# Nanobody substitutions against a Rubrobacteraceae response regulator

The target is a response regulator transcription factor from Rubrobacteraceae, possibly just one domain of it. The site combines helices and loops from both ends of its chain.

Target sequence: MSRGVLSARELEILLLAARGLSNRKIGEKLHLAEATVRRHLANTYSKMDVSSRAEATRMALQEDWITVSDVTEER

Starting nanobody (VHH): EVQLQASGGGLVQAGGSLRLSCAASRSLDDLRIVGWYRQAPGKQRELVASIFRGGPTQYPDSVKGRFAISRDNAENTVYLQMNSLKPEDTAVYYCNTLARDLREFWGQGTQVTVSS

Structure prediction before any mutation:
Amino acid sequence: MSRGVLSARELEILLLAARGLSNRKIGEKLHLAEATVRRHLANTYSKMDVSSRAEATRMALQEDWITVSDVTEER
Amino acid sequence: EVQLQASGGGLVQAGGSLRLSCAASRSLDDLRIVGWYRQAPGKQRELVASIFRGGPTQYPDSVKGRFAISRDNAENTVYLQMNSLKPEDTAVYYCNTLARDLREFWGQGTQVTVSS
Repeated sequence: MSRGVLSARELEILLLAARGLSNRKIGEKLHLAEATVRRHLANTYSKMDVSSRAEATRMALQEDWITVSDVTEER
Repeated sequence: EVQLQASGGGLVQAGGSLRLSCAASRSLDDLRIVGWYRQAPGKQRELVASIFRGGPTQYPDSVKGRFAISRDNAENTVYLQMNSLKPEDTAVYYCNTLARDLREFWGQGTQVTVSS
């Protein structure tokens, strides 16, 4: 399966998820409903051909879309 | 605050080429991703190229092989080289970015018109 193209918004949500924020907290930070965040993440995982937050985080690091410091920066 | 200025649009015949520029007010090392989007009248805005700070690039199938995104850190500028242009590529093109602090910024659009 070919991978999709990640938008700035999708990367933003993915990074917050990689830092460990819950979907609710991501929604609070971005002024989005929790369900909207969940949908964005599901679509992003599909584009990446992964099935979990841990897999998505690992792949994003391996592909140099994010760095270790990006993941550890805000707790 | 990041200011982005897109330029380089114009009128071109089908089969031709254009290079768009997106000049940033900050170092490109402060920008996690820069993307080029386009919007034709009556259509949704669509992402046509992106480049991550680390260098990886992505393209949808509709432009893959014809468009190439690149950057020049010394000039704080991201380029979109568009080759083999088709009338279907006619749109207003915008650049945007996600900055290091996770704020999203958009540039103004530049019109690309491809005539047959």

Numbering runs sequentially along each chain, without an antibody scheme. All structures and outcomes are computed, and real binding may differ. Each round modifies the reference, the best design so far, and is compared with it.

## Round 1: P56→G + Q58→Y + Y59→K

Predicted binding drops sharply with these CDR2 substitutions. In the reference, P56 rests against target D64 and W65, while Q58 touches target V5 and hydrogen-bonds to the L6 backbone. Y59 only grazes V5. The variant has no reliable pose, so the cause is unresolved.

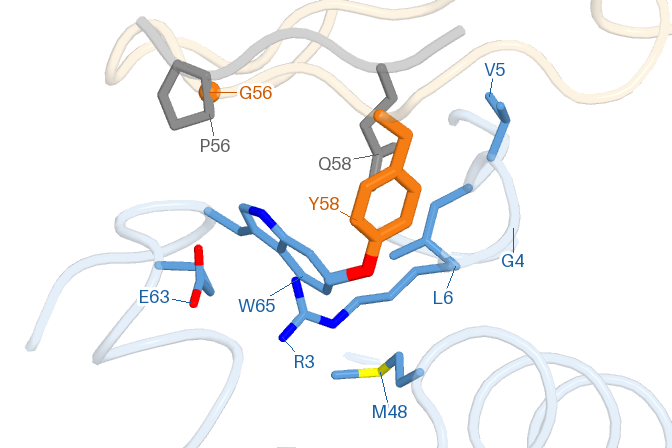
Q58→Y and P56→G near target V5, L6 and W65, with old side chains gray, new ones orange and target residues blue. Each close-up shows one of several predicted models, with close polar atoms joined by dashes; the text goes by what most predictions agree on, which may be fewer bonds.

## Round 2: F52→H + R53→W + L102→A

This combination may make the binder far less potent. In CDR2, F52 lies against target L6, L11 and W65, and R53 forms a salt bridge with target D70. CDR3's L102 meets target L16. Losing hydrophobic surface and a charge together could explain why no dependable pose emerges.

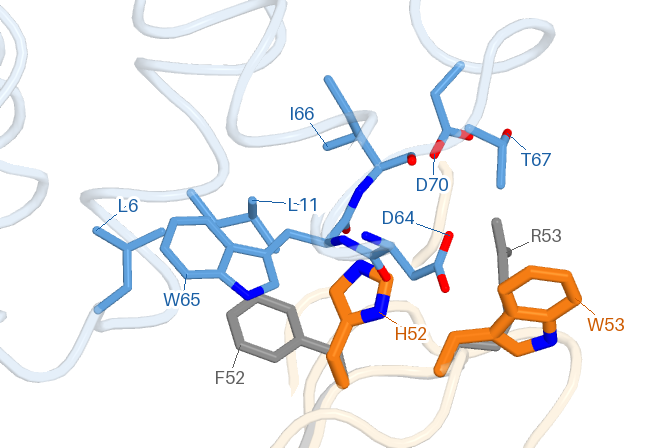
F52→H and R53→W, overlaid on the earlier pose, near target L11, W65 and D70.

## Round 3: R100→M

Put simply, the binder is predicted to stick about as before. This CDR3 arginine only brushes target E73, and methionine finds no lasting partner. The binder's R32 and P56 lose contact with target L15 and W65, respectively. The reference stays.

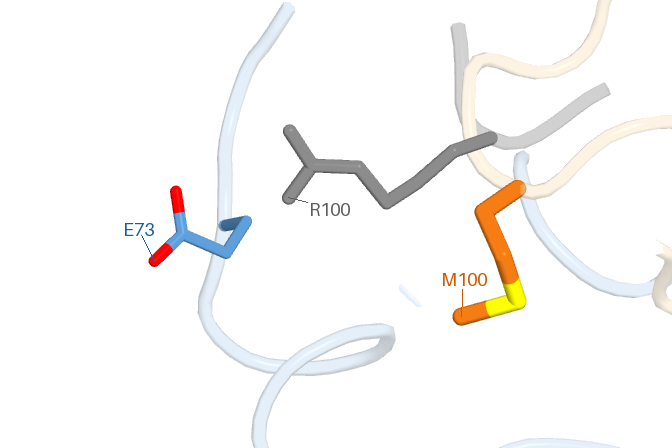
R100→M beside target E73.

## Round 4: S50→V

Predicted binding goes up. Serine at this CDR2 position skims target V5 and L6, whereas valine settles against V5. The nonpolar contact plausibly helps, although framework Y37 loses its hydrogen bond to the target's A8 backbone. This becomes the reference.

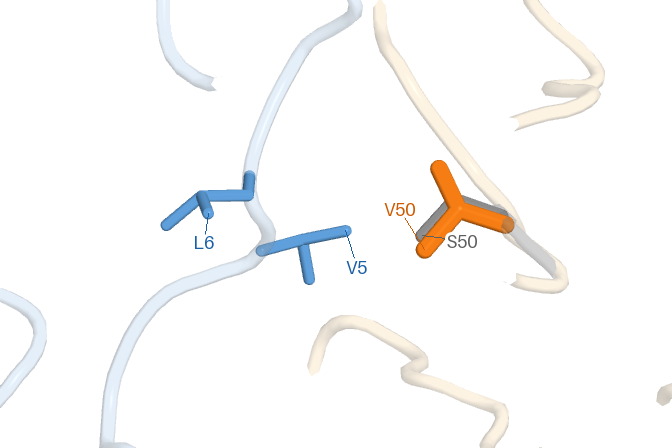
S50→V beside target V5 and L6.

## Round 5: I33→V + N96→D + L98→I

These substitutions may leave the binder much less potent. CDR1's I33 covers target A8 and L11. In CDR3, L98 meets target L11 and E12, and N96 lies at the edge of A8. Reshaping the hydrophobic side chains or adding a charge could disturb this fit, but the pose is too uncertain to tell.

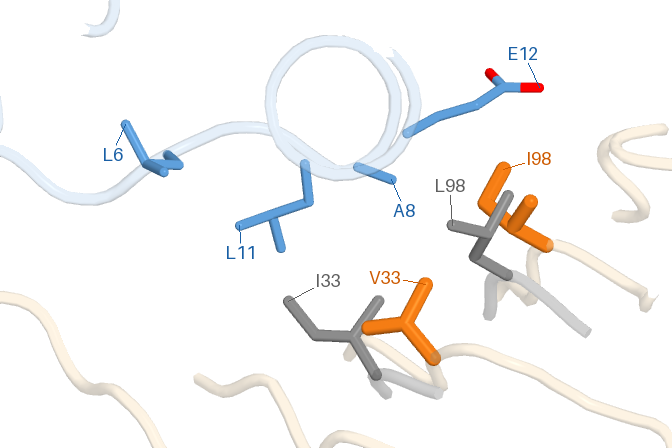
L98→I and I33→V near target A8, L11 and E12.

## Round 6: E104→A

The binder is expected to stick far less tightly. CDR3's E104 leans on target A8, and with alanine there is no credible pose. That modest contact does not readily explain so large a loss.

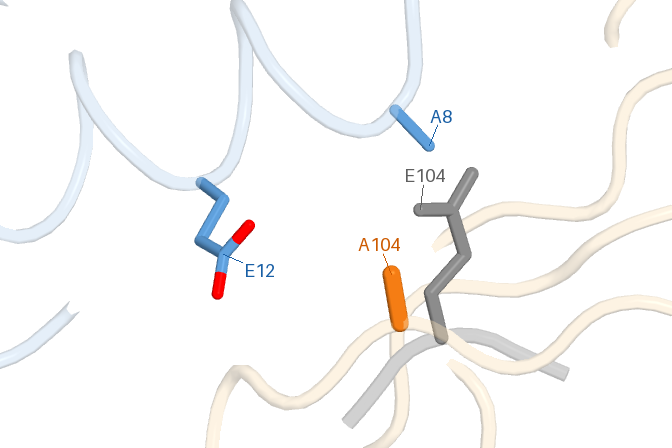
E104→A near target A8 and E12.

## Round 7: I33→L + F52→Y + L102→M

Modelled binding falls steeply. L33 keeps target A8 and L11, and M102 extends from target L16 to E12 and L15, but Y52 loses target L6. The binder's Q58 gains target W65 while losing its hydrogen bond to L6, and L98 leaves target L11. A poorer fit around L6 and L11 may outweigh the gains.

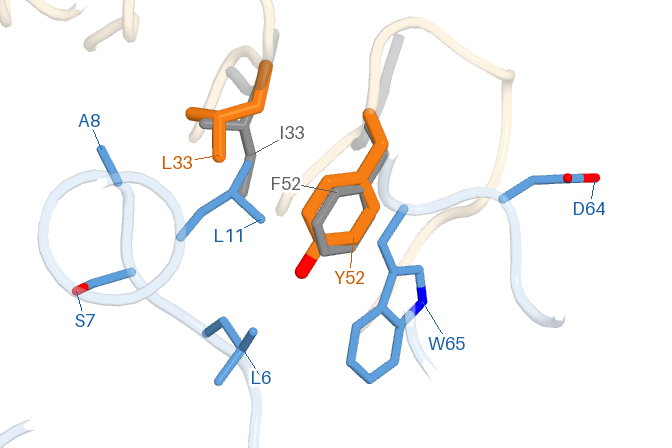
F52→Y and I33→L near target L6, A8, L11 and W65.

## Round 8: I33→E + P56→H + Y59→M

The binder may be far less potent with this set, and its placement becomes uncertain. A carboxylate seems ill suited to I33's nonpolar partners, target A8 and L11. However, CDR2 also changes beside target D64, W65 and V5, so no substitution is singled out.

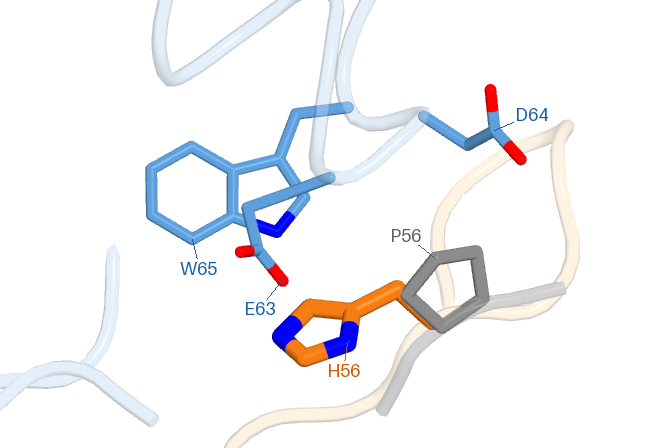
P56→H, overlaid on the earlier pose, near target D64 and W65.

## Round 9: V50→N + F52→Y + E104→S

In short, the binder is predicted to stick less tightly. N50 trades contact with target V5 for a hydrogen bond to the L6 backbone. Y52 again loses target L6, S104 loses target A8, and framework L47 leaves target S7. Y37 regains its hydrogen bond and Q58 reaches target W65, apparently without making up the difference.

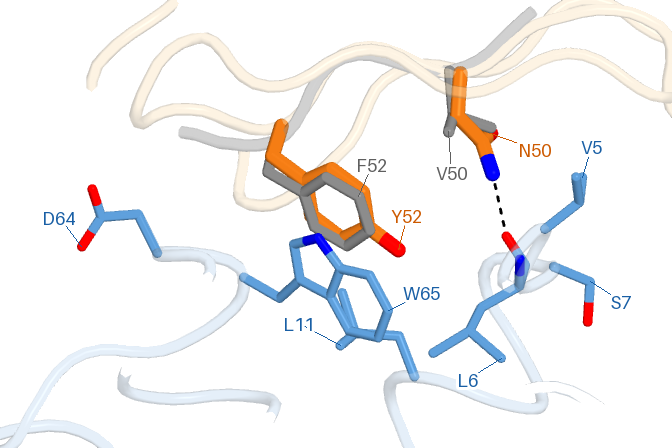
F52→Y and V50→N near target V5, L6, L11 and W65.

## Round 10: R32→I + V50→S + E104→R

Computed binding goes down heavily. CDR1's R32 touches target L15 and pairs with D70, though it sits near the target's positive R19. That salt bridge is removed, V50 is replaced beside target V5, and position 104 reverses charge beside target A8. No trustworthy pose remains to separate these effects.

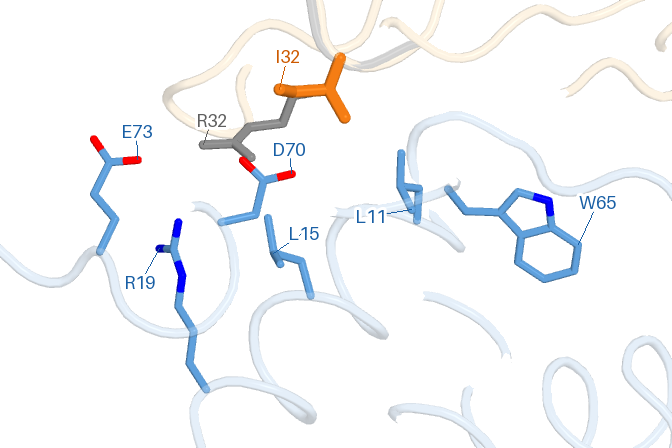
R32→I, overlaid on the earlier pose, near target L15, R19 and D70.

## Round 11: R32→E

This substitution may render the binder much less potent, and no clear pose is found. Glutamate could complement target R19, but it replaces the salt bridge to target D70 with a likely repulsion.

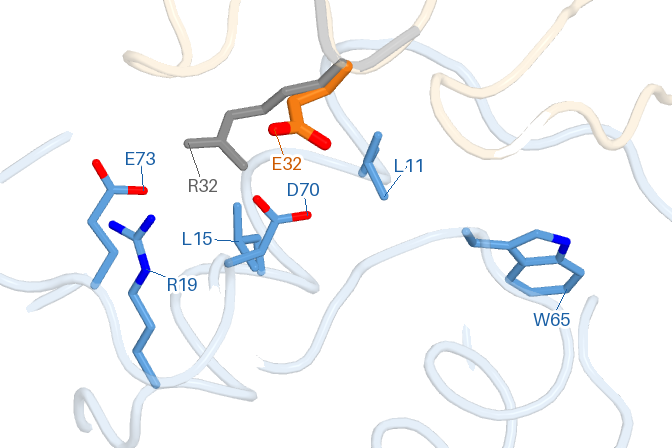
R32→E, overlaid on the earlier pose, near target R19, D70 and E73.

## Round 12: I33→N + Y59→D + R100→L

The binder is expected to hold far less tightly, with no settled pose. Y59 and R100 make only glancing contacts, with target V5 and E73. A polar asparagine against target A8 and L11 is therefore a plausible cause, though it is not isolated.

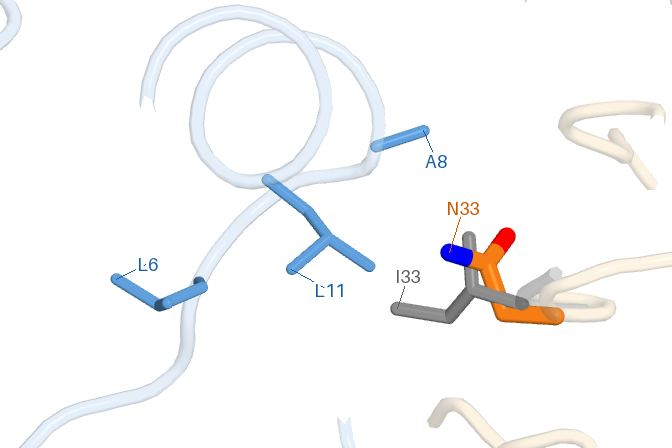
I33→N near target L6, A8 and L11.

## Round 13: R32→L

Predicted binding rises. Leucine gives up the salt bridge and only lightly touches target L11, L15 and D70. The benefit may come from removing a positive charge near target R19 without placing a negative one near D70, as glutamate does. This becomes the reference.

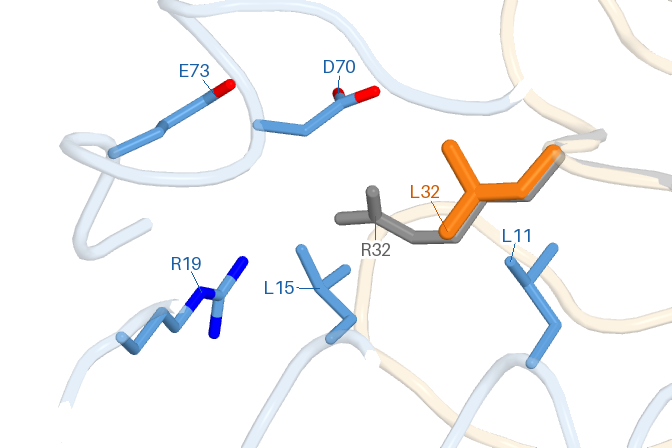
R32→L near target L11, L15, R19 and D70.

## Round 14: I33→K

Lysine here may make the binder far less potent, and the model cannot place it reliably. With I33 changed alone, the result suggests that target A8 and L11 are a poor setting for a long, charged side chain.

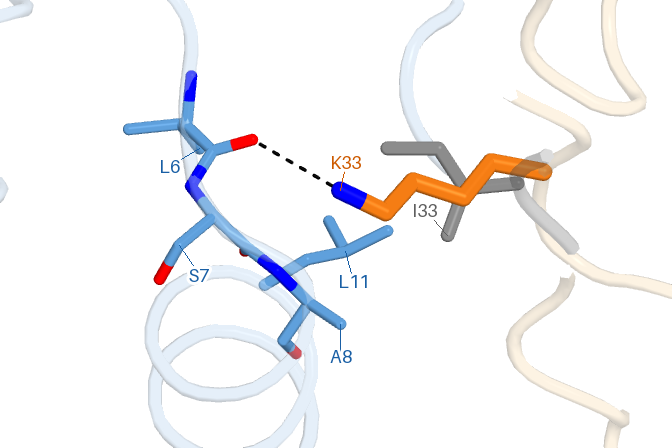
I33→K near target A8 and L11.

## Round 15: P56→A + A99→D + L102→P

Put simply, the binder is predicted to stick more tightly. A56 gives up target D64 and W65, and CDR3's position 99 has no stable partner before or after. P102 spans target E12, L15 and L16, where leucine met only L16. The backbones of the binder's R100 and D101 now hydrogen-bond to target R19, and Y37 regains its bond to target A8.

Proline may hold CDR3 in a suitable shape, but no substitution is tested alone. The whole set enters the reference.

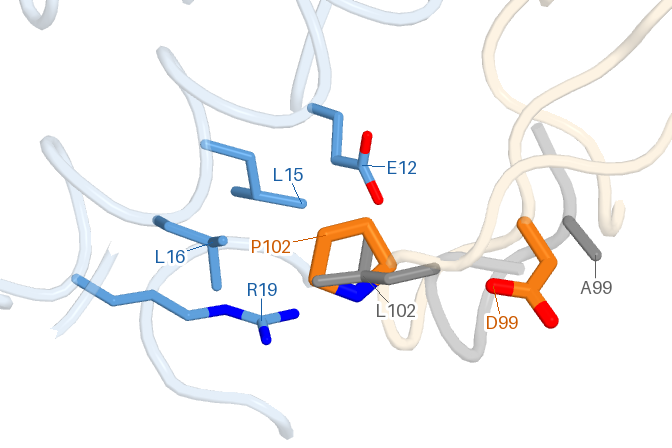
L102→P and A99→D near target E12, L15, L16 and R19.

## Round 16: N96→I

Expected binding drops sharply. Both side chains merely graze target A8, but the binder's I33, L47 and V50 lose target A8, S7 and V5, respectively. R100 gains a hydrogen bond to the target's S69 backbone, and E104 meets target E12. The branched side chain may shift the binder off its nonpolar contacts.

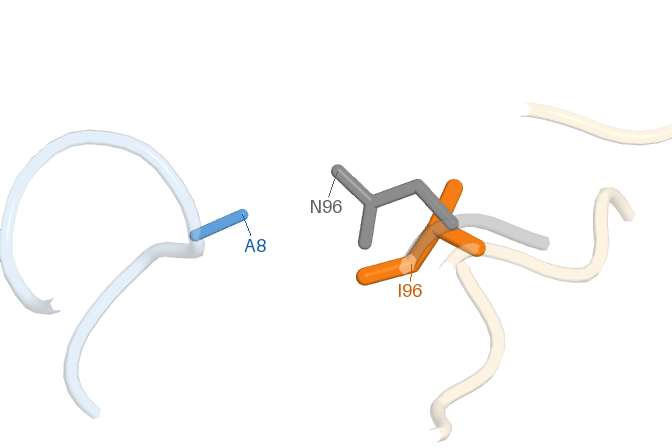
N96→I beside target A8.

## Round 17: L32→T + Y59→E + P102→L

These substitutions may leave the binder much less potent, with its pose undetermined. L32 lightly touches target L11, L15, W65 and D70, Y59 skims target V5, and P102 covers target E12, L15 and L16. Earlier references tolerate L102, so that reversal may not be the whole explanation.

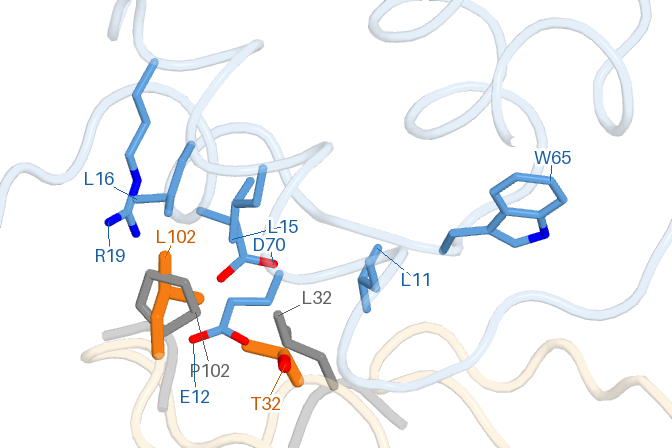
P102→L and L32→T near target L11, E12, L15 and L16.

## Round 18: V50→S

The binder is predicted to stick about as before. Serine leaves target V5 and just reaches L6. The binder's L47, P60 and E104 lose target S7, V5 and A8, respectively, while Q58 gains contact with target L6 and R100 bonds to the S69 backbone. Valine's earlier advantage seems to depend on the surrounding sequence. The reference keeps V50.

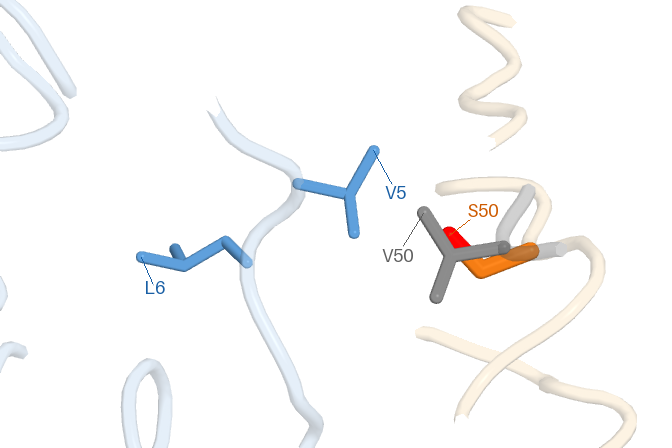
V50→S beside target V5 and L6.

## The final design

The best design overall comes from round 15 and carries R32→L + S50→V + P56→A + A99→D + L102→P. It is predicted to bind far better than the start, with a confidently modelled interface.

Final sequence: EVQLQASGGGLVQAGGSLRLSCAASRSLDDLLIVGWYRQAPGKQRELVAVIFRGGATQYPDSVKGRFAISRDNAENTVYLQMNSLKPEDTAVYYCNTLDRDPREFWGQGTQVTVSS

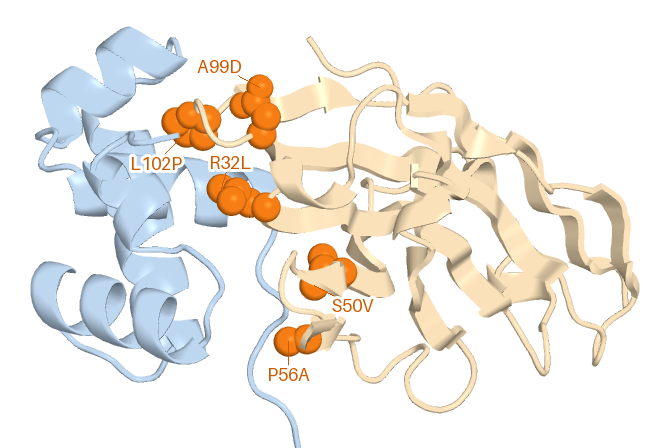
The final complex, with the target pale blue, the binder pale orange and side chains that differ from the start as orange spheres.

## What this target wants

The predictions favor close nonpolar cover of the target's N-terminal loop and helix. The binder's I33 and L98 cover target A8, L11 and E12, F52 meets L6, L11 and W65, and P102 meets E12, L15 and L16. Binder L47, V50 and P60 surround target V5, although serine also serves at 50 in the final background.

Polar contacts complete the modelled interface. Binder Y37 and Q58 hydrogen-bond to the target backbone, R53 and R100 pair with target D70, and the CDR3 backbone engages target R19. At binder position 32, neutral leucine is favored over arginine or glutamate.

The predictions argue against E32, K33, I96 and A104 in the binder, each costly alone. Every variant replacing I33 or F52 also fares worse, though mostly in combinations, so both are best retained.